An exposed strand on a protein surface poses a twofold chemical problem. Its free backbone groups are already satisfied by water, so a binder must replace those hydrogen bonds while also accommodating the nonpolar and charged side chains around them. The target here, an Imm11 family protein from Vibrio, presents such a strand, flanked by loops, to an 83-residue minibinder. Every structure and binding effect described below is a computed prediction, not a measurement.

Target sequence: MKKFAPIGEYNIVDVFLIPSLSIKHDLFDRIDLGNVFGVNWVDITLIDKGKHSYKMLQLCNEIEIVDRNKSKFEFYDKFEGGEFISGMNRLVINEELIYGIEIHRRLIFRDPGWKDKIFYHKSIVEKFIDNKVQGIEFFPVAGYSEFA

Starting binder sequence: MKSIVFEAEDGIVFFENDENGDLIAVYQQYDEERDRWEPEGALFVPRKVSDEEMDELYEEMEGKTLSEVMKIVRRRLLGEESN

Backbone model:
């Protein structure tokens, strides 16, 4: 996938995702996400052909959104700290649990057993889309699969 | 507190200070064969590292693989020799 994209100017992108979602500082101010429960934005500097200022997501909000009984997924090897999801074949969310949580407490969160993915409420996603943010792609949870 | 992401050729290093001002380097290598990131590692530097020392470090680290970067970090910040 990434091998087919030009590599030239990726290090000055709006967003990068590793080690955590990081948004270029001026863009972060423009998006104006507001105060989000369980989220802190840390000032960081990216060193890549100079110094570039970003806001990096520090996410402490965890909600067990994955219905472990109805979803189809795979685990990482057990030697790395228990059973964490390595790939999602078919995502089914725990709707009763989620809809029992007030919206302001589920704007951005992570399932504690699925470290690689972050869940966003549509109101947050709309802000990224309205500002034409590049470097991040959002997928609806209905019918989600990493492997088809 | 200073928080820095450095991009190596095949990985990243995240530098931050802990609550005592000591430096922590968290690093993660990209596994091209498996098309995934390996579990992260950490290096603890039990001292405050100046901005000037860090800038010199970044300059030496430029264009290197993560393995080379971490050897440089250990040598410059911990005094370790690569033998």
């Amino acid at each position: 996938m990434k091998k087919f994209a030009p590599i030239g100017e990726y290090n000055i992108v709006d967003v990068f995702l590793i080690p955590s979602l990081s948004i270029k500082h001026d863009l972060f101010d423009r998006i104006d996400l507001g105060n989000v429960f369980g989220v802190n934005w840390v000032d960081i500097t990216l060193i890549d052909k100079g110094k570039h200022s970003y806001k990096m997501l520090q996410l402490c909000n965890e909600i067990e959104i994955v219905d472990r009984n109805k979803s189809k997924f795979e685990f990482y090897d057990k030697f790395e700290g228990g059973e964490f999801i390595s790939g999602m074949n078919r995502l089914v969310i725990n709707e009763e649990l989620i809809y029992g949580i007030e919206i302001h407490r589920r704007l951005i969160f992570r399932d504690p057993g699925w470290k690689d993915k972050i869940f966003y409420h549509k109101s947050i996603v709309e802000k990224f889309i309205d500002n034409k943010v590049q470097g991040i792609e959002f997928f609806p949870v209905a019918g989600y699969s990493e492997f088809a | 507190m200073k928080s820095i992401v450095f991009e190596a050729e095949d990985g990243i290093v995240f530098f931050e200070n802990d609550e005592n001002g000591d430096l922590i380097a968290v690093y993660q290598q990209y596994d091209e064969e498996r098309d995934r990131w390996e579990p992260e590692g950490a290096l603890f530097v039990p001292r405050k590292v100046s901005d000037e020392e860090m800038d010199e470090l970044y300059e030496e680290m430029e264009g290197k693989t993560l393995s080379e970067v971490m050897k440089i970090v250990r040598r410059r910040l911990l005094g370790e020799e690569s033998n």

The binder's first strand pairs with the target backbone at Thr45 and Ile47. Other parts of its sheet meet the target loop bearing Ile18 and Pro19, and its first helix reaches target Ile47 and Lys51. Each candidate is made from the template, meaning the best design so far, which at first is the starting binder.

The first candidate carries Y58L, at a helix position where binder Tyr58 rests against target Ile47. With this change, predicted binding suffers. No reliable bound arrangement emerges, and leucine may lack the reach or broad face of the ring.

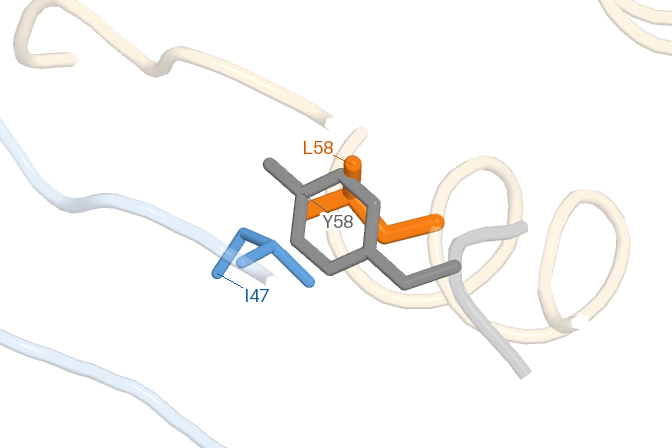
Y58L beside target Ile47, with the old side chain in gray, the new one in orange and the target residue in blue. Only one of the repeated predictions is pictured each time, with dashes for its possible hydrogen bonds; the text goes by what most predictions agree on, which may be fewer bonds.

E62D shortens binder Glu62, a loop residue that grazes target Lys49. The variant's predicted affinity comes out about even with the template's, and the change is not kept. The binder shifts and Asp62 makes no steady contact, suggesting that the original touch matters little.

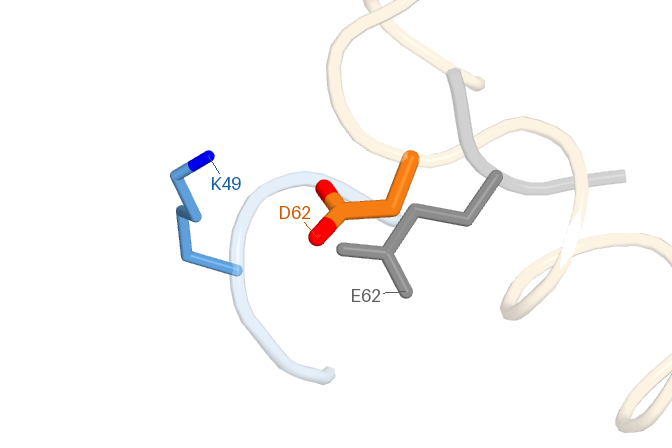
E62D with target Lys49.

I4L+Y58M alters two binder residues that lie against target Ile47, with Ile4 also touching target Thr45. This variant is predicted to be a weaker binder than the template. Its placement is uncertain, and either change could disturb the packing around Ile47.

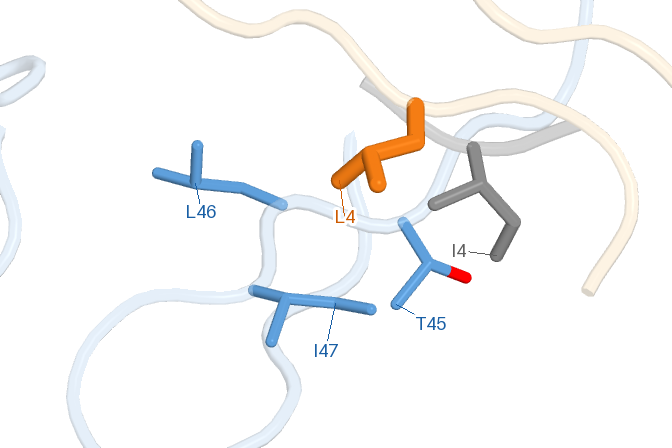
I4L with target Thr45, Leu46 and Ile47.

F6N replaces Phe6, a residue of the binder's first strand that also contacts target Ile47. Here modelled binding suffers, and no dependable pose is found. A small polar amide is probably a poor substitute for a phenyl ring against a hydrocarbon side chain.

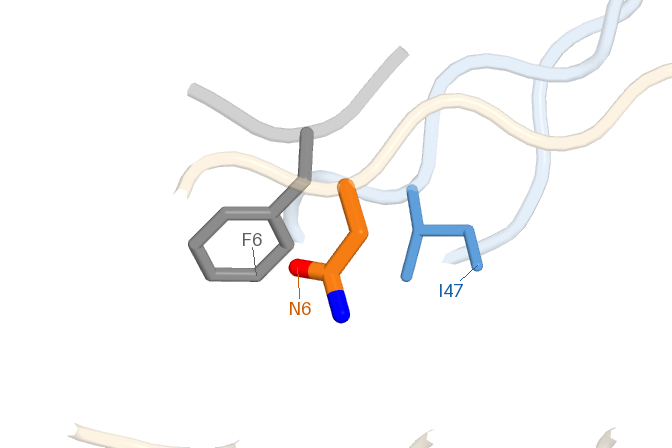
F6N with target Ile47.

Q28L+P39N changes binder Gln28, which brushes target Ile18 from the third strand, and Pro39, a loop residue without steady target contact. Computed affinity comes out roughly level, so the template stands. Leu28 settles against target Pro19 while Asn39 stays unengaged, but the added nonpolar contact brings no evident gain in this pairing.

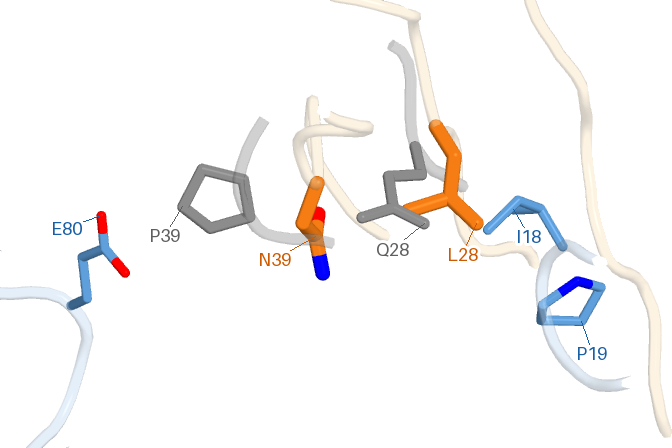
Q28L+P39N with target Ile18, Pro19 and Glu80.

D55M+Y58L alters the binder helix, where Asp55 forms a salt bridge with target Lys51 and Tyr58 meets target Ile47. The variant is expected to bind more weakly than the template. It has no well-defined pose. Methionine cannot form the salt bridge, but Y58L is unfavorable alone, so the cost of losing the charge is unclear.

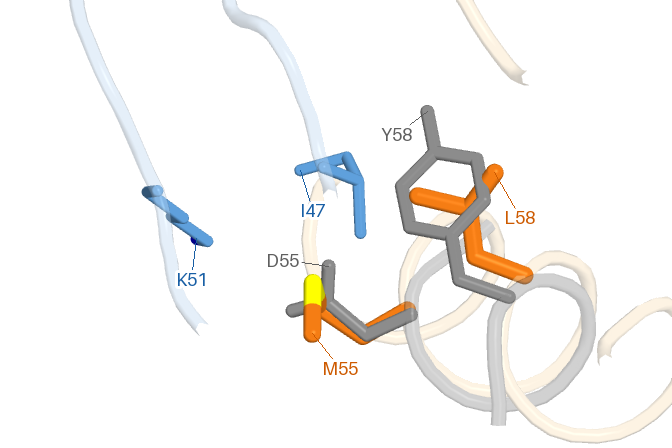
D55M+Y58L with target Ile47 and Lys51.

V5W enlarges binder Val5, whose side chain meets target Phe16, Pro19 and Leu46 while its backbone hydrogen-bonds to Thr45 and Ile47. Predicted binding declines, and the complex cannot be modelled with confidence. The bulky indole probably does not fit where the two strands must approach closely.

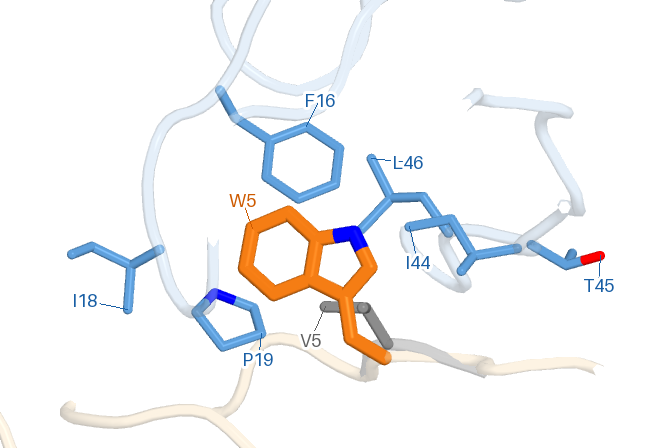
V5W, laid onto the earlier design's pose, with target residues including Phe16, Pro19 and Leu46.

Q28F puts an aromatic ring in place of binder Gln28, which only skims target Ile18. Set against the template, its predicted affinity comes out ahead. Phe28 lies against both Ile18 and Pro19, plausibly covering this nonpolar loop better than an amide can. The binder also shifts, and its Glu7 gains a salt bridge to target Lys3 and a backbone hydrogen bond to target Ile47. This candidate becomes the template.

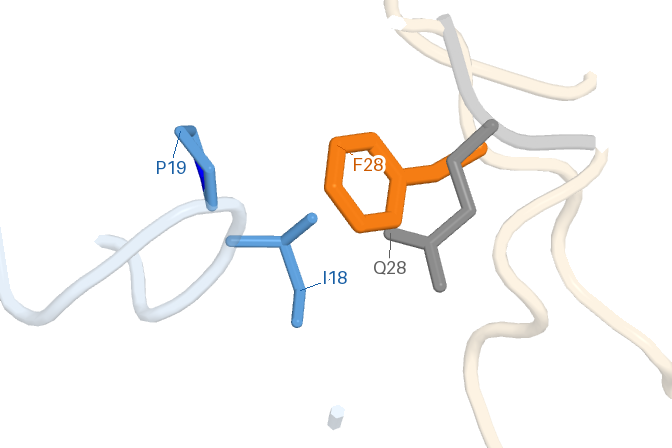
Q28F with target Ile18 and Pro19.

D55E lengthens binder Asp55, the salt-bridge partner of target Lys51. Built from the new template, the variant is predicted to be neither stronger nor weaker, and is set aside. Glu55 keeps the bridge, so either acid appears to serve. Elsewhere, the pairing of binder Glu7 with target Lys3 disappears at no apparent cost.

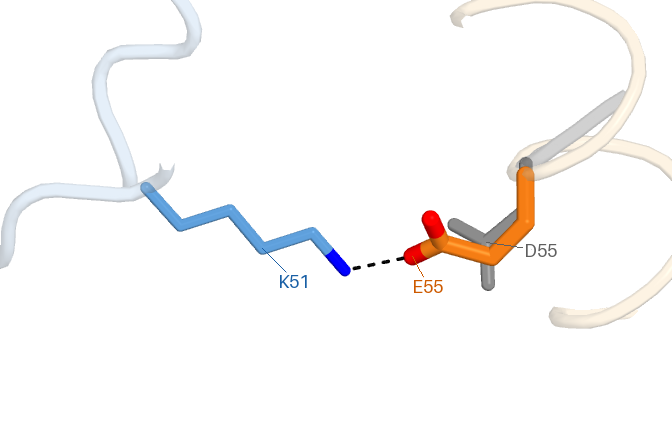
D55E with target Lys51.

F14I changes Phe14 in the binder's second strand, which sits against target Pro19 and Met56. Computed binding suffers severely, and no trustworthy pose remains. The shorter, branched isoleucine presumably cannot span the two target residues as the ring does.

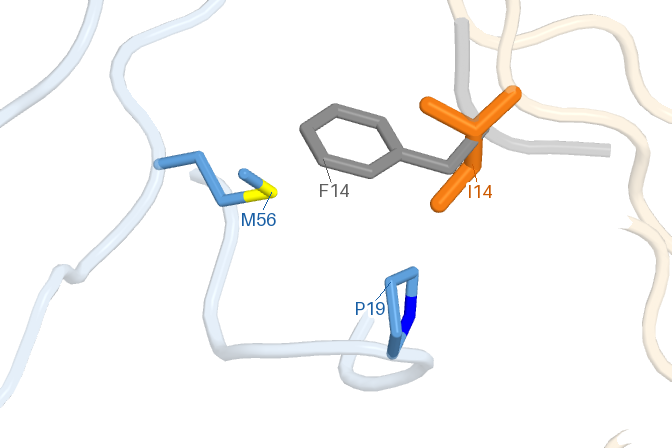
F14I with target Pro19 and Met56.

I4M replaces binder Ile4, the neighbor of target Thr45 and Ile47. Its modelled affinity falls far behind the template's, with no settled placement on the target. Isoleucine branches at its beta carbon and favors strand geometry, so flexible methionine may sacrifice both a compact fit and support for the pairing strand.

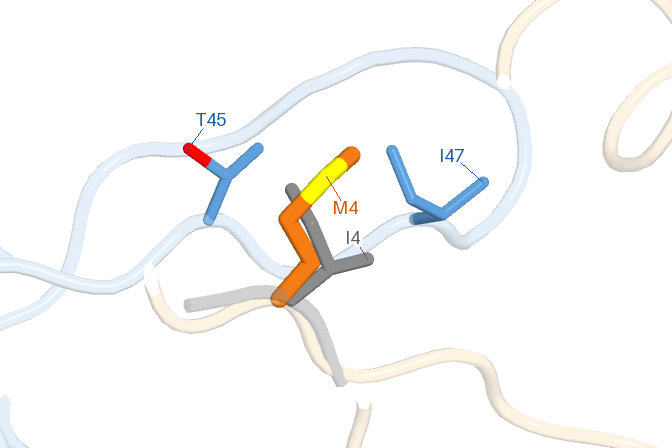
I4M, laid onto the earlier design's pose, with target Thr45 and Ile47.

V5M lengthens binder Val5, which in this template touches target Phe16 and Leu46 and retains its backbone bonds to Thr45 and Ile47. The variant is predicted to be much the weaker binder. No clear pose is obtained. As with tryptophan, the likely difficulty is too much side chain for the space.

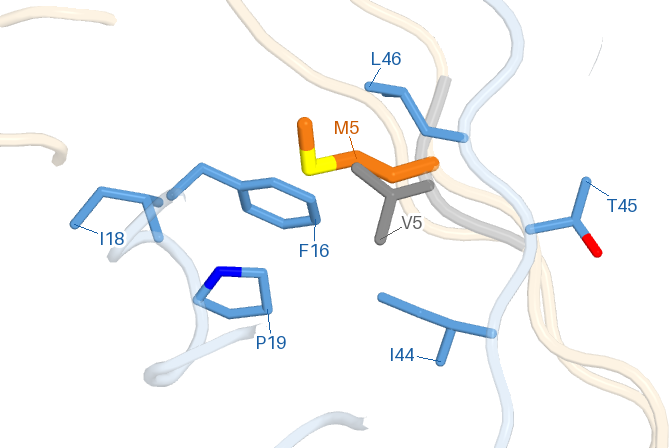
V5M with target residues including Phe16, Thr45 and Leu46.

V5L+Y30A changes the same valine, beside target Phe16 and Leu46, along with binder Tyr30, a third-strand residue with no lasting target contact. With this pair, predicted binding deteriorates sharply. The bound arrangement is uncertain, and this candidate alone cannot apportion the loss between the changes.

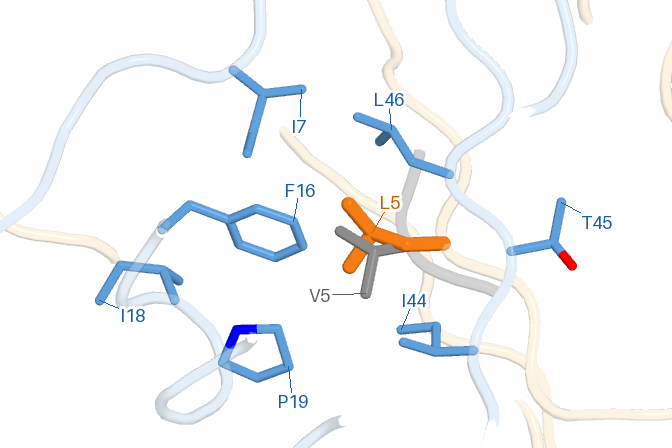
V5L with target residues including Ile7, Phe16 and Leu46.

V5L alone replaces that valine and leaves binder Tyr30 in place. Its computed affinity comes out behind the template's. Leu5 keeps the contacts with target Phe16 and Leu46 and the backbone bonds, although binder Glu7 loses its bridge to target Lys3. That bridge also vanishes harmlessly with D55E, so subtle crowding by leucine is the likelier cause. The larger loss with V5L+Y30A suggests that Tyr30 contributes too, perhaps by supporting the binder's sheet.

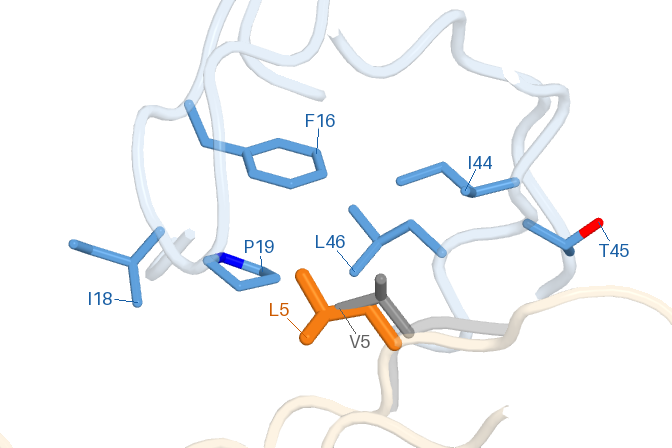
V5L with target residues including Phe16, Thr45 and Leu46.

F28I+E62Q changes binder Phe28, which covers target Ile18 and Pro19, and binder Glu62, which lightly touches target Lys49. This variant is expected to bind far more weakly than the template, and it cannot be placed reliably. Loss of the ring is the more plausible cause, though neither change is tested alone.

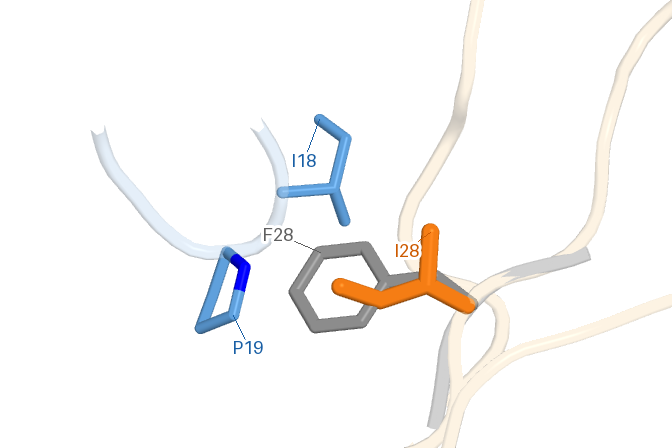
F28I, laid onto the earlier design's pose, with target Ile18 and Pro19.

F6S+Y58M replaces binder Phe6 and Tyr58, the rings adjoining target Ile47. Modelled binding suffers greatly, leaving no dependable pose. The effects cannot be separated, but together with F6N and Y58L the result suggests that Ile47 is best covered by large aromatic side chains.

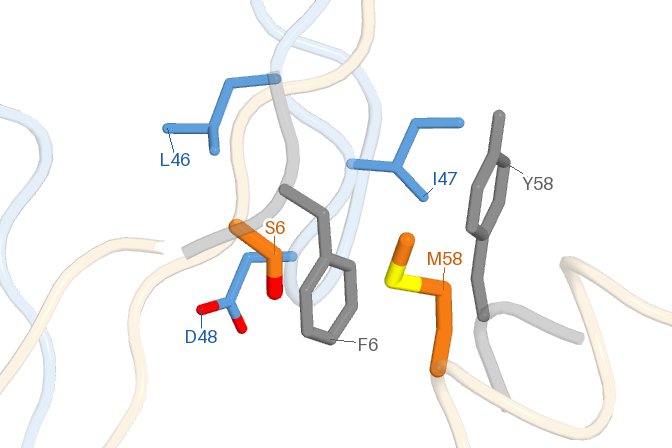
F6S+Y58M with target Leu46, Ile47 and Asp48.

E62D is now made in the template containing Phe28, where binder Glu62 still just reaches target Lys49. Predicted affinity comes out about even, and the template is unchanged. Asp62 again has no steady partner, as fits a position at the margin of the interface.

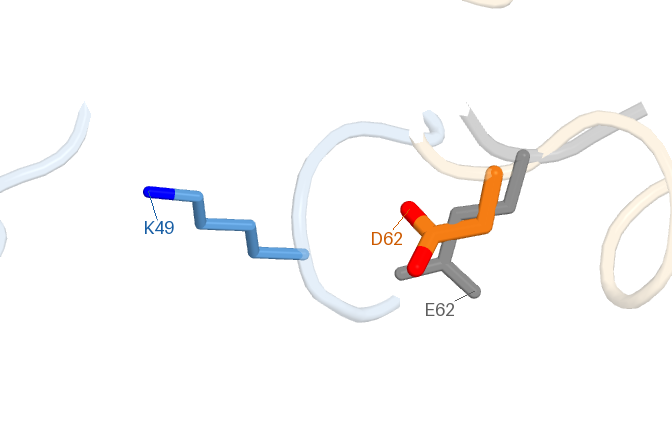
E62D beside target Lys49.

E7V replaces Glu7 in the binder's first strand. This glutamate forms a salt bridge with target Lys3 and a backbone bond with Ile47, and lies against the similarly charged Asp48. The variant is predicted to be the stronger binder and becomes the template. Val7 keeps the backbone bond and nestles against target Leu46 and Asp48. Relief of charge repulsion, added nonpolar contact and valine's preference for strands probably outweigh the lost bridge.

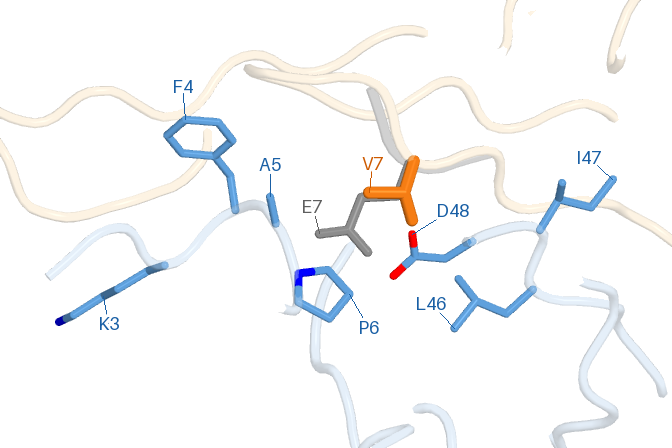
E7V with target residues including Lys3, Leu46, Ile47 and Asp48.

R34E+E38L changes binder Arg34 and Glu38, loop residues that make no steady contact with the target. With this pair, predicted binding improves, and both changes are kept. Neither new residue engages the target steadily, so the contacts do not explain the gain, and neither change can be credited alone.

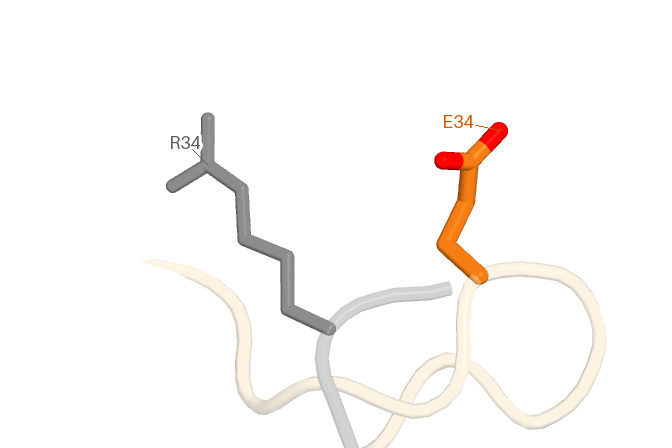
R34E, with the earlier binder laid onto the variant's pose and no target residue near enough to be drawn.

The best design of the series thus carries Q28F+E7V+R34E+E38L. Its predicted binding is far better than that of the starting binder, and its interface is modelled with confidence.

Final binder sequence: MKSIVFVAEDGIVFFENDENGDLIAVYFQYDEEEDRWLPEGALFVPRKVSDEEMDELYEEMEGKTLSEVMKIVRRRLLGEESN

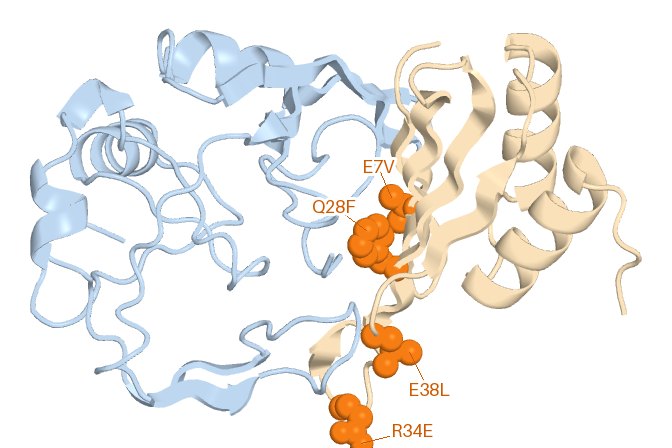
The whole final complex, with the target in pale blue, the binder in pale orange and the side chains that differ from the start as orange spheres.

For this target, the predictions favor a binder strand that pairs with the backbone of Thr45 and Ile47 through binder positions 3, 5 and 7. Compact, beta-branched side chains suit that strand: isoleucine at 4, valine at 5, and valine in preference to glutamate at 7, next to target Asp48. Around it they favor aromatic rings, with binder Phe6 and Tyr58 on target Ile47, binder Phe14 on target Pro19 and Met56, and binder Phe28 on target Ile18 and Pro19. Binder Lys2, Ile12 and Trp37 also make contact, but their preferences are untested.

At the margins, either acid serves at binder position 55, opposite target Lys51, and at position 62. Away from the interface, the predictions favor binder Glu34 and Leu38 as a pair, and probably the retention of Tyr30. They argue against enlarging binder Val5, putting methionine at position 4, placing a negative charge beside target Asp48, or trading the interface rings for aliphatic or small polar side chains.